# Reshaping a minibinder for phosphoglycerate mutase

A proline sits at the heart of this site on phosphoglycerate mutase from Microbispora, its nonpolar ring surrounded by side chains from an 83-residue minibinder. Every structure and binding outcome described here comes from computation, and none has been measured.

Target sequence: MEEITAVRHGESTANAASARAVRDDLAVRIDGRDADIGLSGRGREQAAAVGHLLAGLPDDALPQSVWCSPYQRARLTWEIAREGLRAAGRPLPAERVDDRLRDRVLGVFELLTPRAIEERFPAERREMERIGLPFYRPPGGESFADVSVRIREVLDDAGTAEAGRRVLVVAHDAVVLLIRHVLGGGTPDDVGRIFGYGQVANGSISRWRRRGGRMDLVSFGDTGHLPPEIVT

Starting binder: MRSFATRLLEELRRDPEFRRRVKAFLRRPQSADAARRFLRQLVEEGARKGDFSEEEGRRLVQRVDWYLFVDRRHVRVFLEKIA

Predicted starting complex, target first:
């Protein structure tokens, strides 16, 4: 790959509901299945802004291939952005869905607010404190270290399949953090370093360029294409 | 019935200096580590002032780990309530 551009999906309806629940300190489970959660109205605006940014790129900067998470919020984000390219008459990239780009699996915590986790799983509080945030697995779920392993695998495969190409990745907060970690030479053992990275807002863009045998970070979590009032 | 987190937030919010510091902190995007350290400092200061117990402060810091585990944005959402 000559370039990687990673996009975090636009704000989901679960992102919005969870933020409201945190503001109100509510112990709830958000209805639905995580993989099927769609975009909020604001999330659709963020996706459109990504499309507008891409449509304005010079021909030699356009992505040639898109690797997308199978989750609905990521697919919808790309579909909306793609419409911006199509409406502007720009060439469309080849599209690929890869399961390894899915969001971090939370198992029994799926769609629970933080207060609901604390109330329903008090013993898991002790386990997370003992094991540590980067390595803790909720029952049936993944740690950040687990996700880093599958992100390394998909990046290795994309490096072969997309040699010499500009690649767009449309995925999730954890995925963008772990792309940075892996491309920066990180291992599963030091994955906790990701908590020192900056924010990865909904619809933000992070970019890497190949410099010899390495992918150098150009920008991380950039929101310059988003109106300030819709940054989440 | 108010949760412990809501009560502690109300205690922190009563101090105009804490509100000013939170507003300044929120002017720029911050890492999850920076946000956690900042909140821990506020909680430790509030406990030393007697606004709440050290145990209550520790419980709030523990809740912040669940905020970070679920969605890193949640710490900012909580801090915005103090400002």
């Amino acid at each position: 790959m000559e370039e990687i551009t990673a996009v975090r999906h636009g704000e989901s309806t679960a992102n919005a509901a969870s933020a409201r629940a945190v503001r109100d300190d509510l112990a709830v489970r958000i209805d639905g299945r995580d993989a099927d959660i769609g975009l909020s109205g604001r999330g659709r605006e963020q996706a459109a802004a990504v499309g507008h940014l891409l449509a304005g790129l010079p021909d030699d900067a356009l992505p040639q291939s898109v690797w997308c998470s199978p989750y609905q919020r990521a697919r919808l984000t790309w579909e909306i952005a793609r419409e911006g390219l199509r409406a502007a008459g720009r060439p469309l990239p080849a599209e690929r869905v890869d399961d390894r780009l899915r969001d971090r699996v939370l198992g029994v915590f799926e769609l629970l607010t933080p207060r609901a986790i604390e109330e329903r799983f008090p013993a898991e509080r002790r386990e997370m404190e003992r094991i540590g945030l980067p390595f803790y697995r909720p029952p049936g779920g993944e740690s950040f270290a687990d996700v880093s392993v599958r992100i390394r695998e998909v990046l290795d495969d994309a490096g072969t399949a997309e040699a010499g190409r500009r690649v767009l990745v449309v995925a999730h907060d954890a995925v963008v953090l772990l792309i940075r970690h892996v491309l920066g030479g990180g291992t599963p053992d030091d994955v906790g370093r990701i908590f020192g990275y900056g924010q990865v807002a909904n619809g933000s863009i992070s970019r890497w360029r190949r410099r010899g045998g390495r992918m150098d970070l150009v920008s991380f979590g950039d929101t310059g294409h988003l109106p300030p009032e819709i940054v989440t | 019935m108010r949760s412990f987190a809501t009560r502690l937030l109300e205690e922190l919010r009563r101090d105009p200096e804490f509100r000013r510091r939170v507003k300044a902190f929120l002017r720029r995007p911050q890492s999850a580590d920076a946000a956690r350290r900042f909140l821990r400092q506020l909680v430790e200061e509030g406990a030393r002032k007697g606004d709440f117990s050290e145990e209550e402060g520790r419980r709030l810091v523990q809740r912040v780990d669940w905020y970070l585990f679920v969605d890193r944005r949640h710490v900012r959402v909580f801090l915005e309530k103090i400002a």

Each mutant carries binder substitutions chosen by a script and is compared with the reference, the best design up to that point.

## Serine 3 to asparagine, glutamine 62 to arginine, valine 70 to alanine, lysine 81 to glutamate

The original residues touch target Asp25, Arg125, Pro114 and Arg23, respectively. Does replacing them hurt or help?

It hurts predicted binding badly, so the starting design stays. Binder Asn3, Ala70 and Glu81 only graze the target, while Arg62 forms a salt bridge with target Glu129 but sits near the positive Arg125. Lost contacts and repulsion may both contribute.

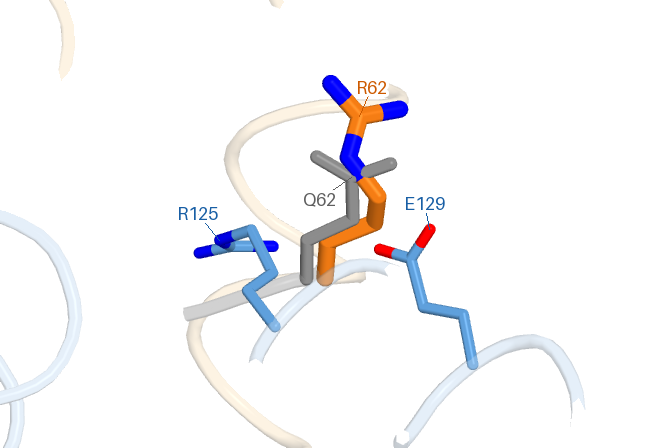
Glutamine 62 to arginine beside target Arg125 and Glu129, with the old side chain gray, the new one orange and target residues blue. Here and below, any dashes link polar atoms that lie close in one sampled model; some don't hold up in repeat predictions, and the text doesn't count them.

## Glutamine 30 to histidine, arginine 63 to glutamine, phenylalanine 69 to leucine, arginine 72 to leucine

Binder Gln30 grazes target Gln199, and Phe69 fills a largely hydrophobic pocket. Binder Arg63 pairs with target Asp25 and Glu118, and Arg72 with target Asp173. Where does this mutant stand?

Ahead in predicted binding, and it becomes the reference. Binder His30 rests on target Gln199, Leu69 keeps part of the pocket, and Leu72 meets target Phe144 and Phe195. Binder Gln63 sheds its salt bridges but also escapes target Arg115's like charge. Exposed salt bridges compete with water, so nonpolar packing and reduced repulsion may be worth more.

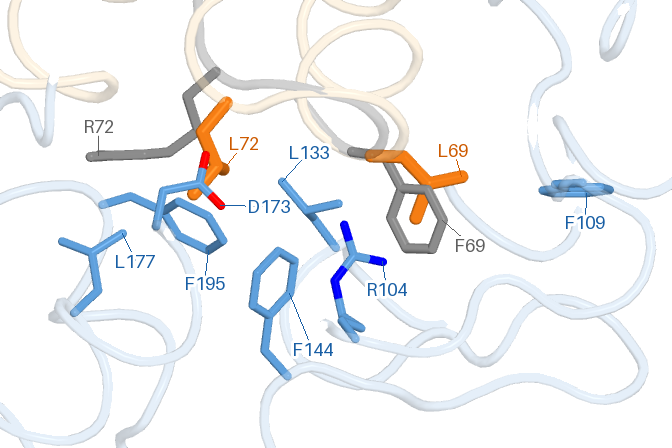
Phenylalanine 69 to leucine and arginine 72 to leucine, with target Phe109, Leu133, Phe144, Asp173 and Phe195.

## Aspartate 33 to glutamate, tryptophan 66 to isoleucine, leucine 69 to glycine, arginine 73 to glutamine

The outgoing residues meet, in order, target Phe195, a broad patch around Pro114, the Phe109 pocket and Arg8. If the reference took these substitutions, which way would binding move?

Probably nowhere: the prediction is about flat, and the reference stays. Binder Ile66 covers less and Gly69 vacates the pocket, though Gly69 and Glu33 keep their backbone hydrogen bonds. Removing a positive charge near target Arg8 may offset the lost packing.

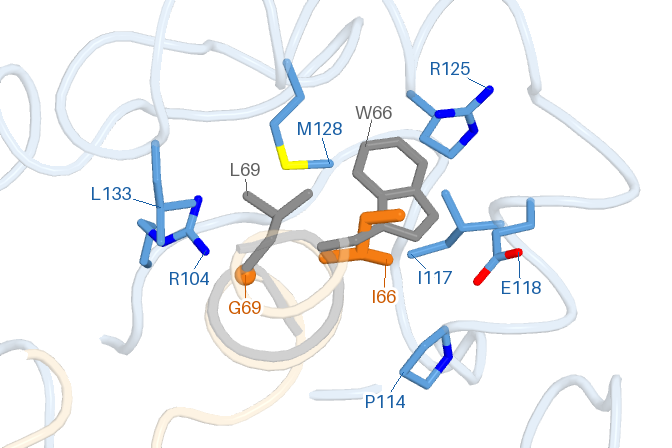
Tryptophan 66 to isoleucine and leucine 69 to glycine, with target Arg104, Pro114, Ile117 and Leu133.

## Arginine 73 to glutamine, phenylalanine 78 to leucine

Binder Arg73 hydrogen-bonds to the backbone of target Thr232 but lies near target Arg8. Binder Phe78 makes no lasting contact. Is binding increased, decreased or unchanged?

Increased, by prediction, and both substitutions carry forward. Binder Gln73 keeps the Thr232 bond and adds one to Arg8, while Leu78 only brushes target Val22. Turning repulsion into a hydrogen bond is a plausible explanation, though neither substitution is tested alone.

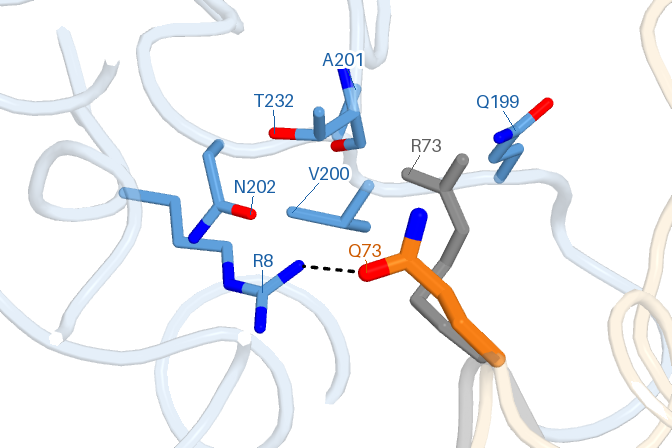
Arginine 73 to glutamine among target Arg8, Gln199, Ala201 and Thr232.

## Arginine 2 to methionine, leucine 68 to valine

Binder Arg2 skims target Asp25 and Arg115, and Leu68 leans on target Leu133. Do these substitutions compromise binding?

No, predicted binding is intact, and the reference stays. Binder Met2 remains peripheral, while Val68 keeps the Leu133 contact and adds target Phe195. Either aliphatic side chain seems adequate there.

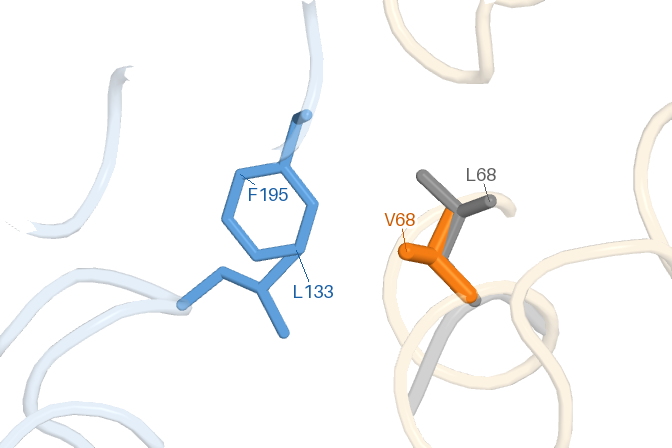
Leucine 68 to valine with target Leu133 and Phe195.

## Serine 3 to tyrosine, leucine 72 to lysine

Binder Ser3 hydrogen-bonds to target Asp25 through both backbone and side chain, and Leu72 lies against target Phe195. Does this pair help or hurt?

It hurts predicted binding and is dropped. Binder Tyr3 touches Asp25 without those bonds. Binder Lys72 still reaches Phe195 and pairs with target Asp173, but that may not repay the cost of placing a charge among nonpolar groups.

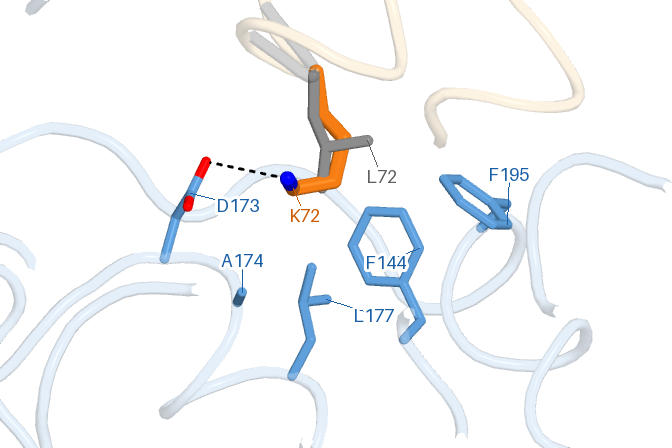
Leucine 72 to lysine near target Phe144, Asp173, Leu177 and Phe195.

## Serine 3 to histidine, proline 29 to leucine, aspartate 33 to threonine, aspartate 71 to tyrosine

Binder Ser3 bonds to target Asp25, Pro29 grazes target Gln199, Asp33 bonds to the target backbone at Phe195 and Gly196, and Asp71 sits near target Asp173. How does the mutant compare with the reference?

It is predicted to fall far behind and is discarded. Binder His3 keeps the Asp25 bonds, Leu29 meets Gln199 and Tyr71 meets target Ser18, but Thr33 loses Gly196. That loss or the tyrosine's bulk could matter, though the contacts hardly explain so large a drop.

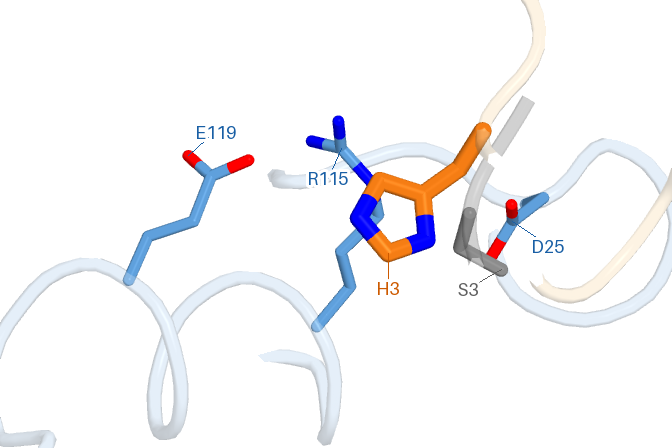
Serine 3 to histidine beside target Asp25, Arg115 and Glu119.

## Serine 31 to glutamate, aspartate 65 to serine

Binder Ser31 nestles against target Gly196 and Gly198, and Asp65 against target Met128 and Leu133. Where would these substitutions send binding?

Steeply downward, the prediction says, so the reference stays. Binder Glu31 scarcely contacts the glycine-rich stretch, Asp33 loses its bond to target Gly196, and Ser65 keeps only target Leu133. A long, charged side chain at position 31 may fit poorly so close to the target's backbone.

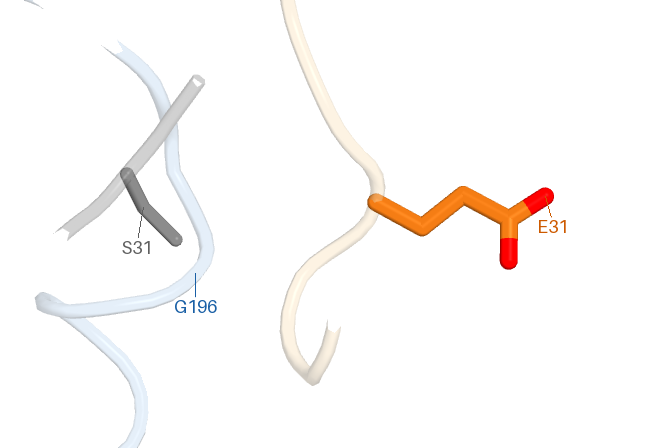
Serine 31 to glutamate near target Gly196, with the old binder laid onto the new pose.

## Serine 3 to alanine, valine 70 to leucine, leucine 72 to isoleucine, lysine 81 to leucine

In order, the old residues engage target Asp25, Pro114, Phe195 and the backbone of Val22 and Arg23. Does binding increase, decrease or hold?

Predicted binding decreases sharply, and nothing is kept. Binder Ala3 and Leu81 cannot make side-chain hydrogen bonds. Binder Leu70 and Ile72 gain neighbors, but His74 loses its packing against target Val22 and Pro114. The extra nonpolar contact apparently fails to cover these losses.

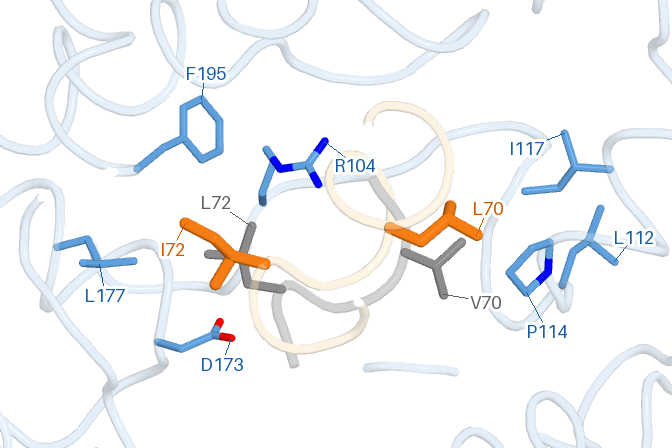
Valine 70 to leucine and leucine 72 to isoleucine, with target Pro114, Ile117, Leu177 and Phe195.

## Alanine 32 to glutamate, leucine 69 to isoleucine

Binder Ala32 bonds backbone to backbone with target Phe195, and Leu69 occupies the target's Phe109 pocket. Is binding compromised?

No, it is predicted to hold about steady, and the reference stays. Binder Glu32 keeps the backbone bond, and Ile69 keeps the pocket while adding target Met128. Little changes, probably because the existing contacts at both positions survive.

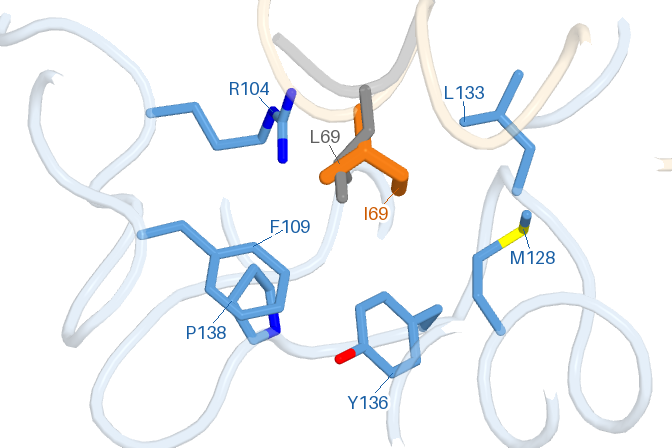
Leucine 69 to isoleucine among target Phe109, Met128, Leu133 and Tyr136.

## Arginine 2 to lysine, threonine 6 to asparagine, glutamine 62 to lysine, valine 77 to tyrosine

Binder Arg2 and Gln62 hardly reach the target, Thr6 hydrogen-bonds to target Asp25, and Val77 rests on target Ala19, Val22 and Arg23. Do the replacements hurt or help?

Neither, by prediction, so the reference stays. Both lysines remain marginal, binder Asn6 touches Asp25 without the bond, and Tyr77 meets the same neighbors as valine. Position 77 seems to have room to spare.

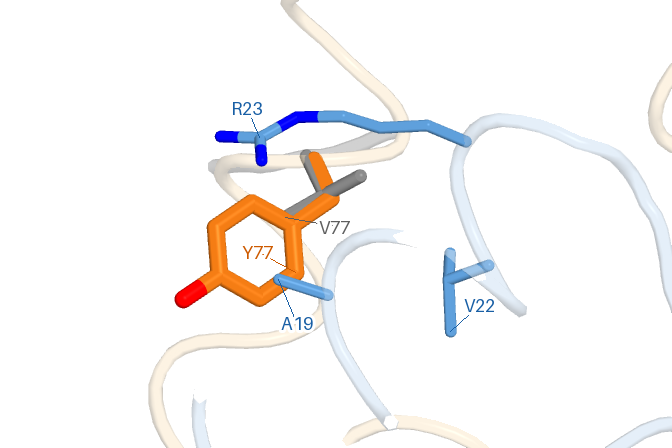
Valine 77 to tyrosine against target Ala19, Val22 and Arg23.

## Aspartate 65 to leucine, leucine 69 to phenylalanine

Binder Asp65 touches target Met128 and Leu133, while Leu69 touches target Phe109, Leu133 and Tyr136. Where does this mutant rank?

Roughly level with the reference in predicted binding, and it is not adopted. Binder Leu65 keeps only Met128, while the restored Phe69 extends to target Leu106 and Pro138. Filling the pocket more fully seems to bring little reward.

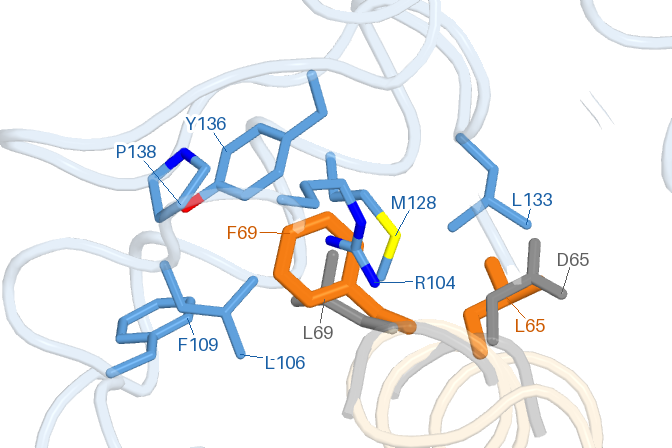
Leucine 69 to phenylalanine and aspartate 65 to leucine, with target Leu106, Phe109, Met128 and Leu133.

## Valine 61 to methionine, glutamine 62 to serine, valine 77 to isoleucine, lysine 81 to arginine

Binder Val61 has no stable target contact, Gln62 grazes target Glu129, and Val77 and Lys81 lie along the target helix bearing Val22 and Arg23. Which way would binding go?

Upward, according to the prediction, making this the new reference. Binder Ser62 hydrogen-bonds to target Arg125 and Glu129, Ile77 and Arg81 stay against the same helix, and Met61 remains out of contact. A small hydroxyl that both donates and accepts may suit the oppositely charged pair, though its contribution is not isolated.

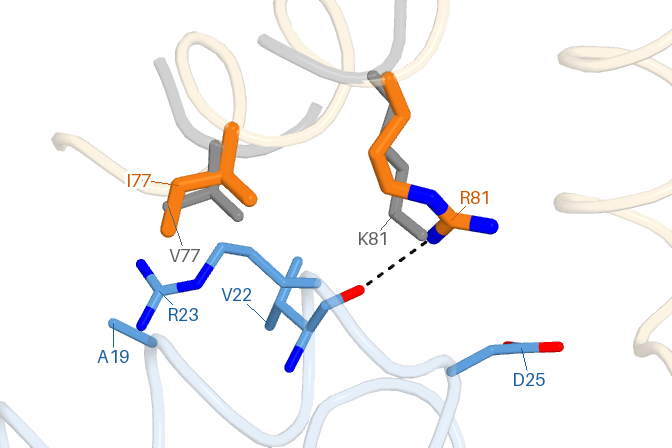
Valine 77 to isoleucine and lysine 81 to arginine beside target Ala19, Val22, Arg23 and Asp25.

## Threonine 6 to histidine, tyrosine 67 to methionine

Binder Thr6 bonds to target Asp25, and Tyr67 spans target Val22 and Pro114. Is the effect an increase, a decrease or no change?

A predicted decrease, so the reference stays. Binder His6 touches target Asp24 and Asp25 without the bond, while Met67 keeps tyrosine's neighbors. Since the Asn6 mutant tolerates losing that bond, histidine's bulk or the missing tyrosine ring seems the likelier cause.

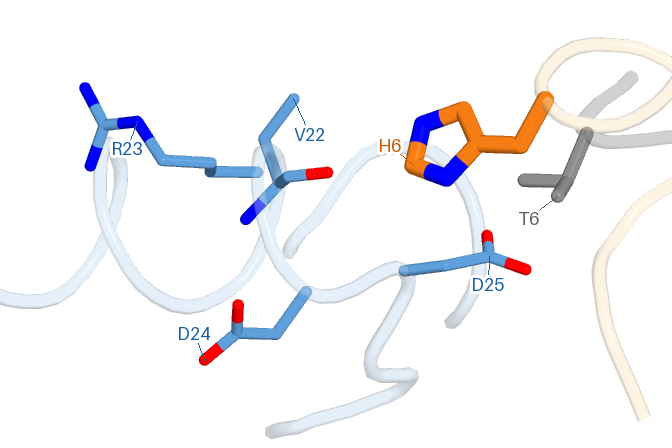
Threonine 6 to histidine near target Val22, Arg23, Asp24 and Asp25.

## Serine 31 to asparagine, aspartate 33 to glutamate, glutamine 63 to isoleucine, tryptophan 66 to isoleucine

Binder Ser31 and Asp33 touch target Gly196, while Gln63 and the broadly packed Trp66 hydrogen-bond to target Glu118. Does replacing them compromise binding?

No, predicted binding is about the same, and the reference stays. Binder Glu33 keeps aspartate's contacts, and the isoleucines lose the Glu118 bonds. A new bond from binder Asn31 to the Gly196 backbone may compensate.

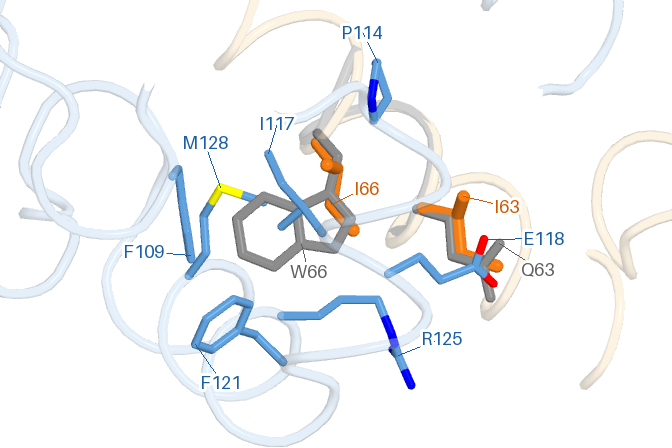
Tryptophan 66 to isoleucine and glutamine 63 to isoleucine, with target Pro114, Ile117, Glu118 and Arg125.

## Methionine 1 to leucine, arginine 2 to glutamine

Binder Met1 bonds through its backbone to target Arg115, which Arg2 only skims. Do these substitutions help or hurt?

Neither, in the prediction, and the reference stays. Binder Leu1 and Gln2 repeat those contacts, suggesting that these side chains matter little.

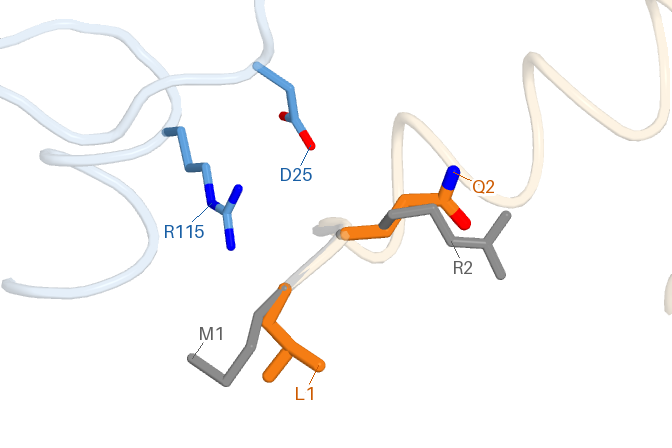
Methionine 1 to leucine and arginine 2 to glutamine near target Asp25 and Arg115.

## What this target wants

The best design is the mutant that introduces Met61, Ser62, Ile77 and Arg81, inheriting His30, Gln63, Leu69, Leu72, Gln73 and Leu78. It is predicted to bind far better than the start, with a confidently modeled interface.

Final binder: MRSFATRLLEELRRDPEFRRRVKAFLRRPHSADAARRFLRQLVEEGARKGDFSEEEGRRLMSQVDWYLLVDLQHVRILLERIA

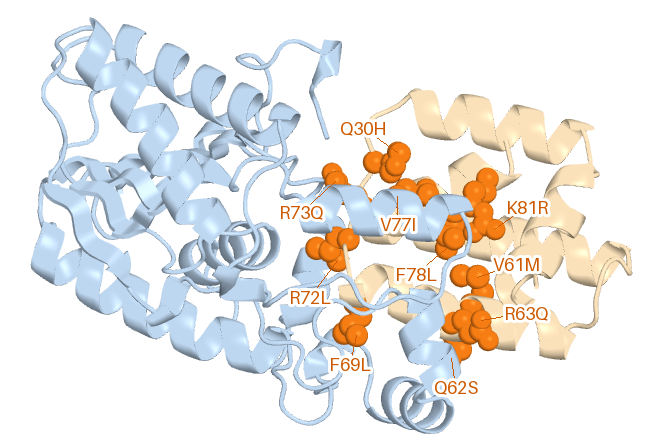
The final complex, with the target pale blue, the binder pale orange and side chains that differ from the start as orange spheres.

The predictions favor a hydrophobic core on the binder's fourth helix: Trp66, Tyr67 and Val70 around target Pro114, with Leu69 in the neighboring pocket. Position 66 also accepts isoleucine and position 69 tolerates many sizes, whereas every mutant altering 67 or 70 falls behind. Nearby, they favor binder Leu72 against target Phe195 and a hydrophobic residue at 77 against target Val22.

Around that core, they favor neutral hydrogen-bonding side chains facing target charges: binder Ser3 for Asp25, Ser62 for Arg125 and Glu129, Gln63 for Glu118, and Gln73 in place of an arginine near Arg8. Binder positions 32 and 33 hold target Phe195 through the backbone, with serine or asparagine at 31 and an acidic residue at 33. Lysine or arginine at 81 reaches the backbone of target Val22.

The predictions argue against positive charge at binder positions 72 and 73, glutamate at 31, and replacing Ser3. Because the substitutions always come in groups, each of these preferences remains an inference.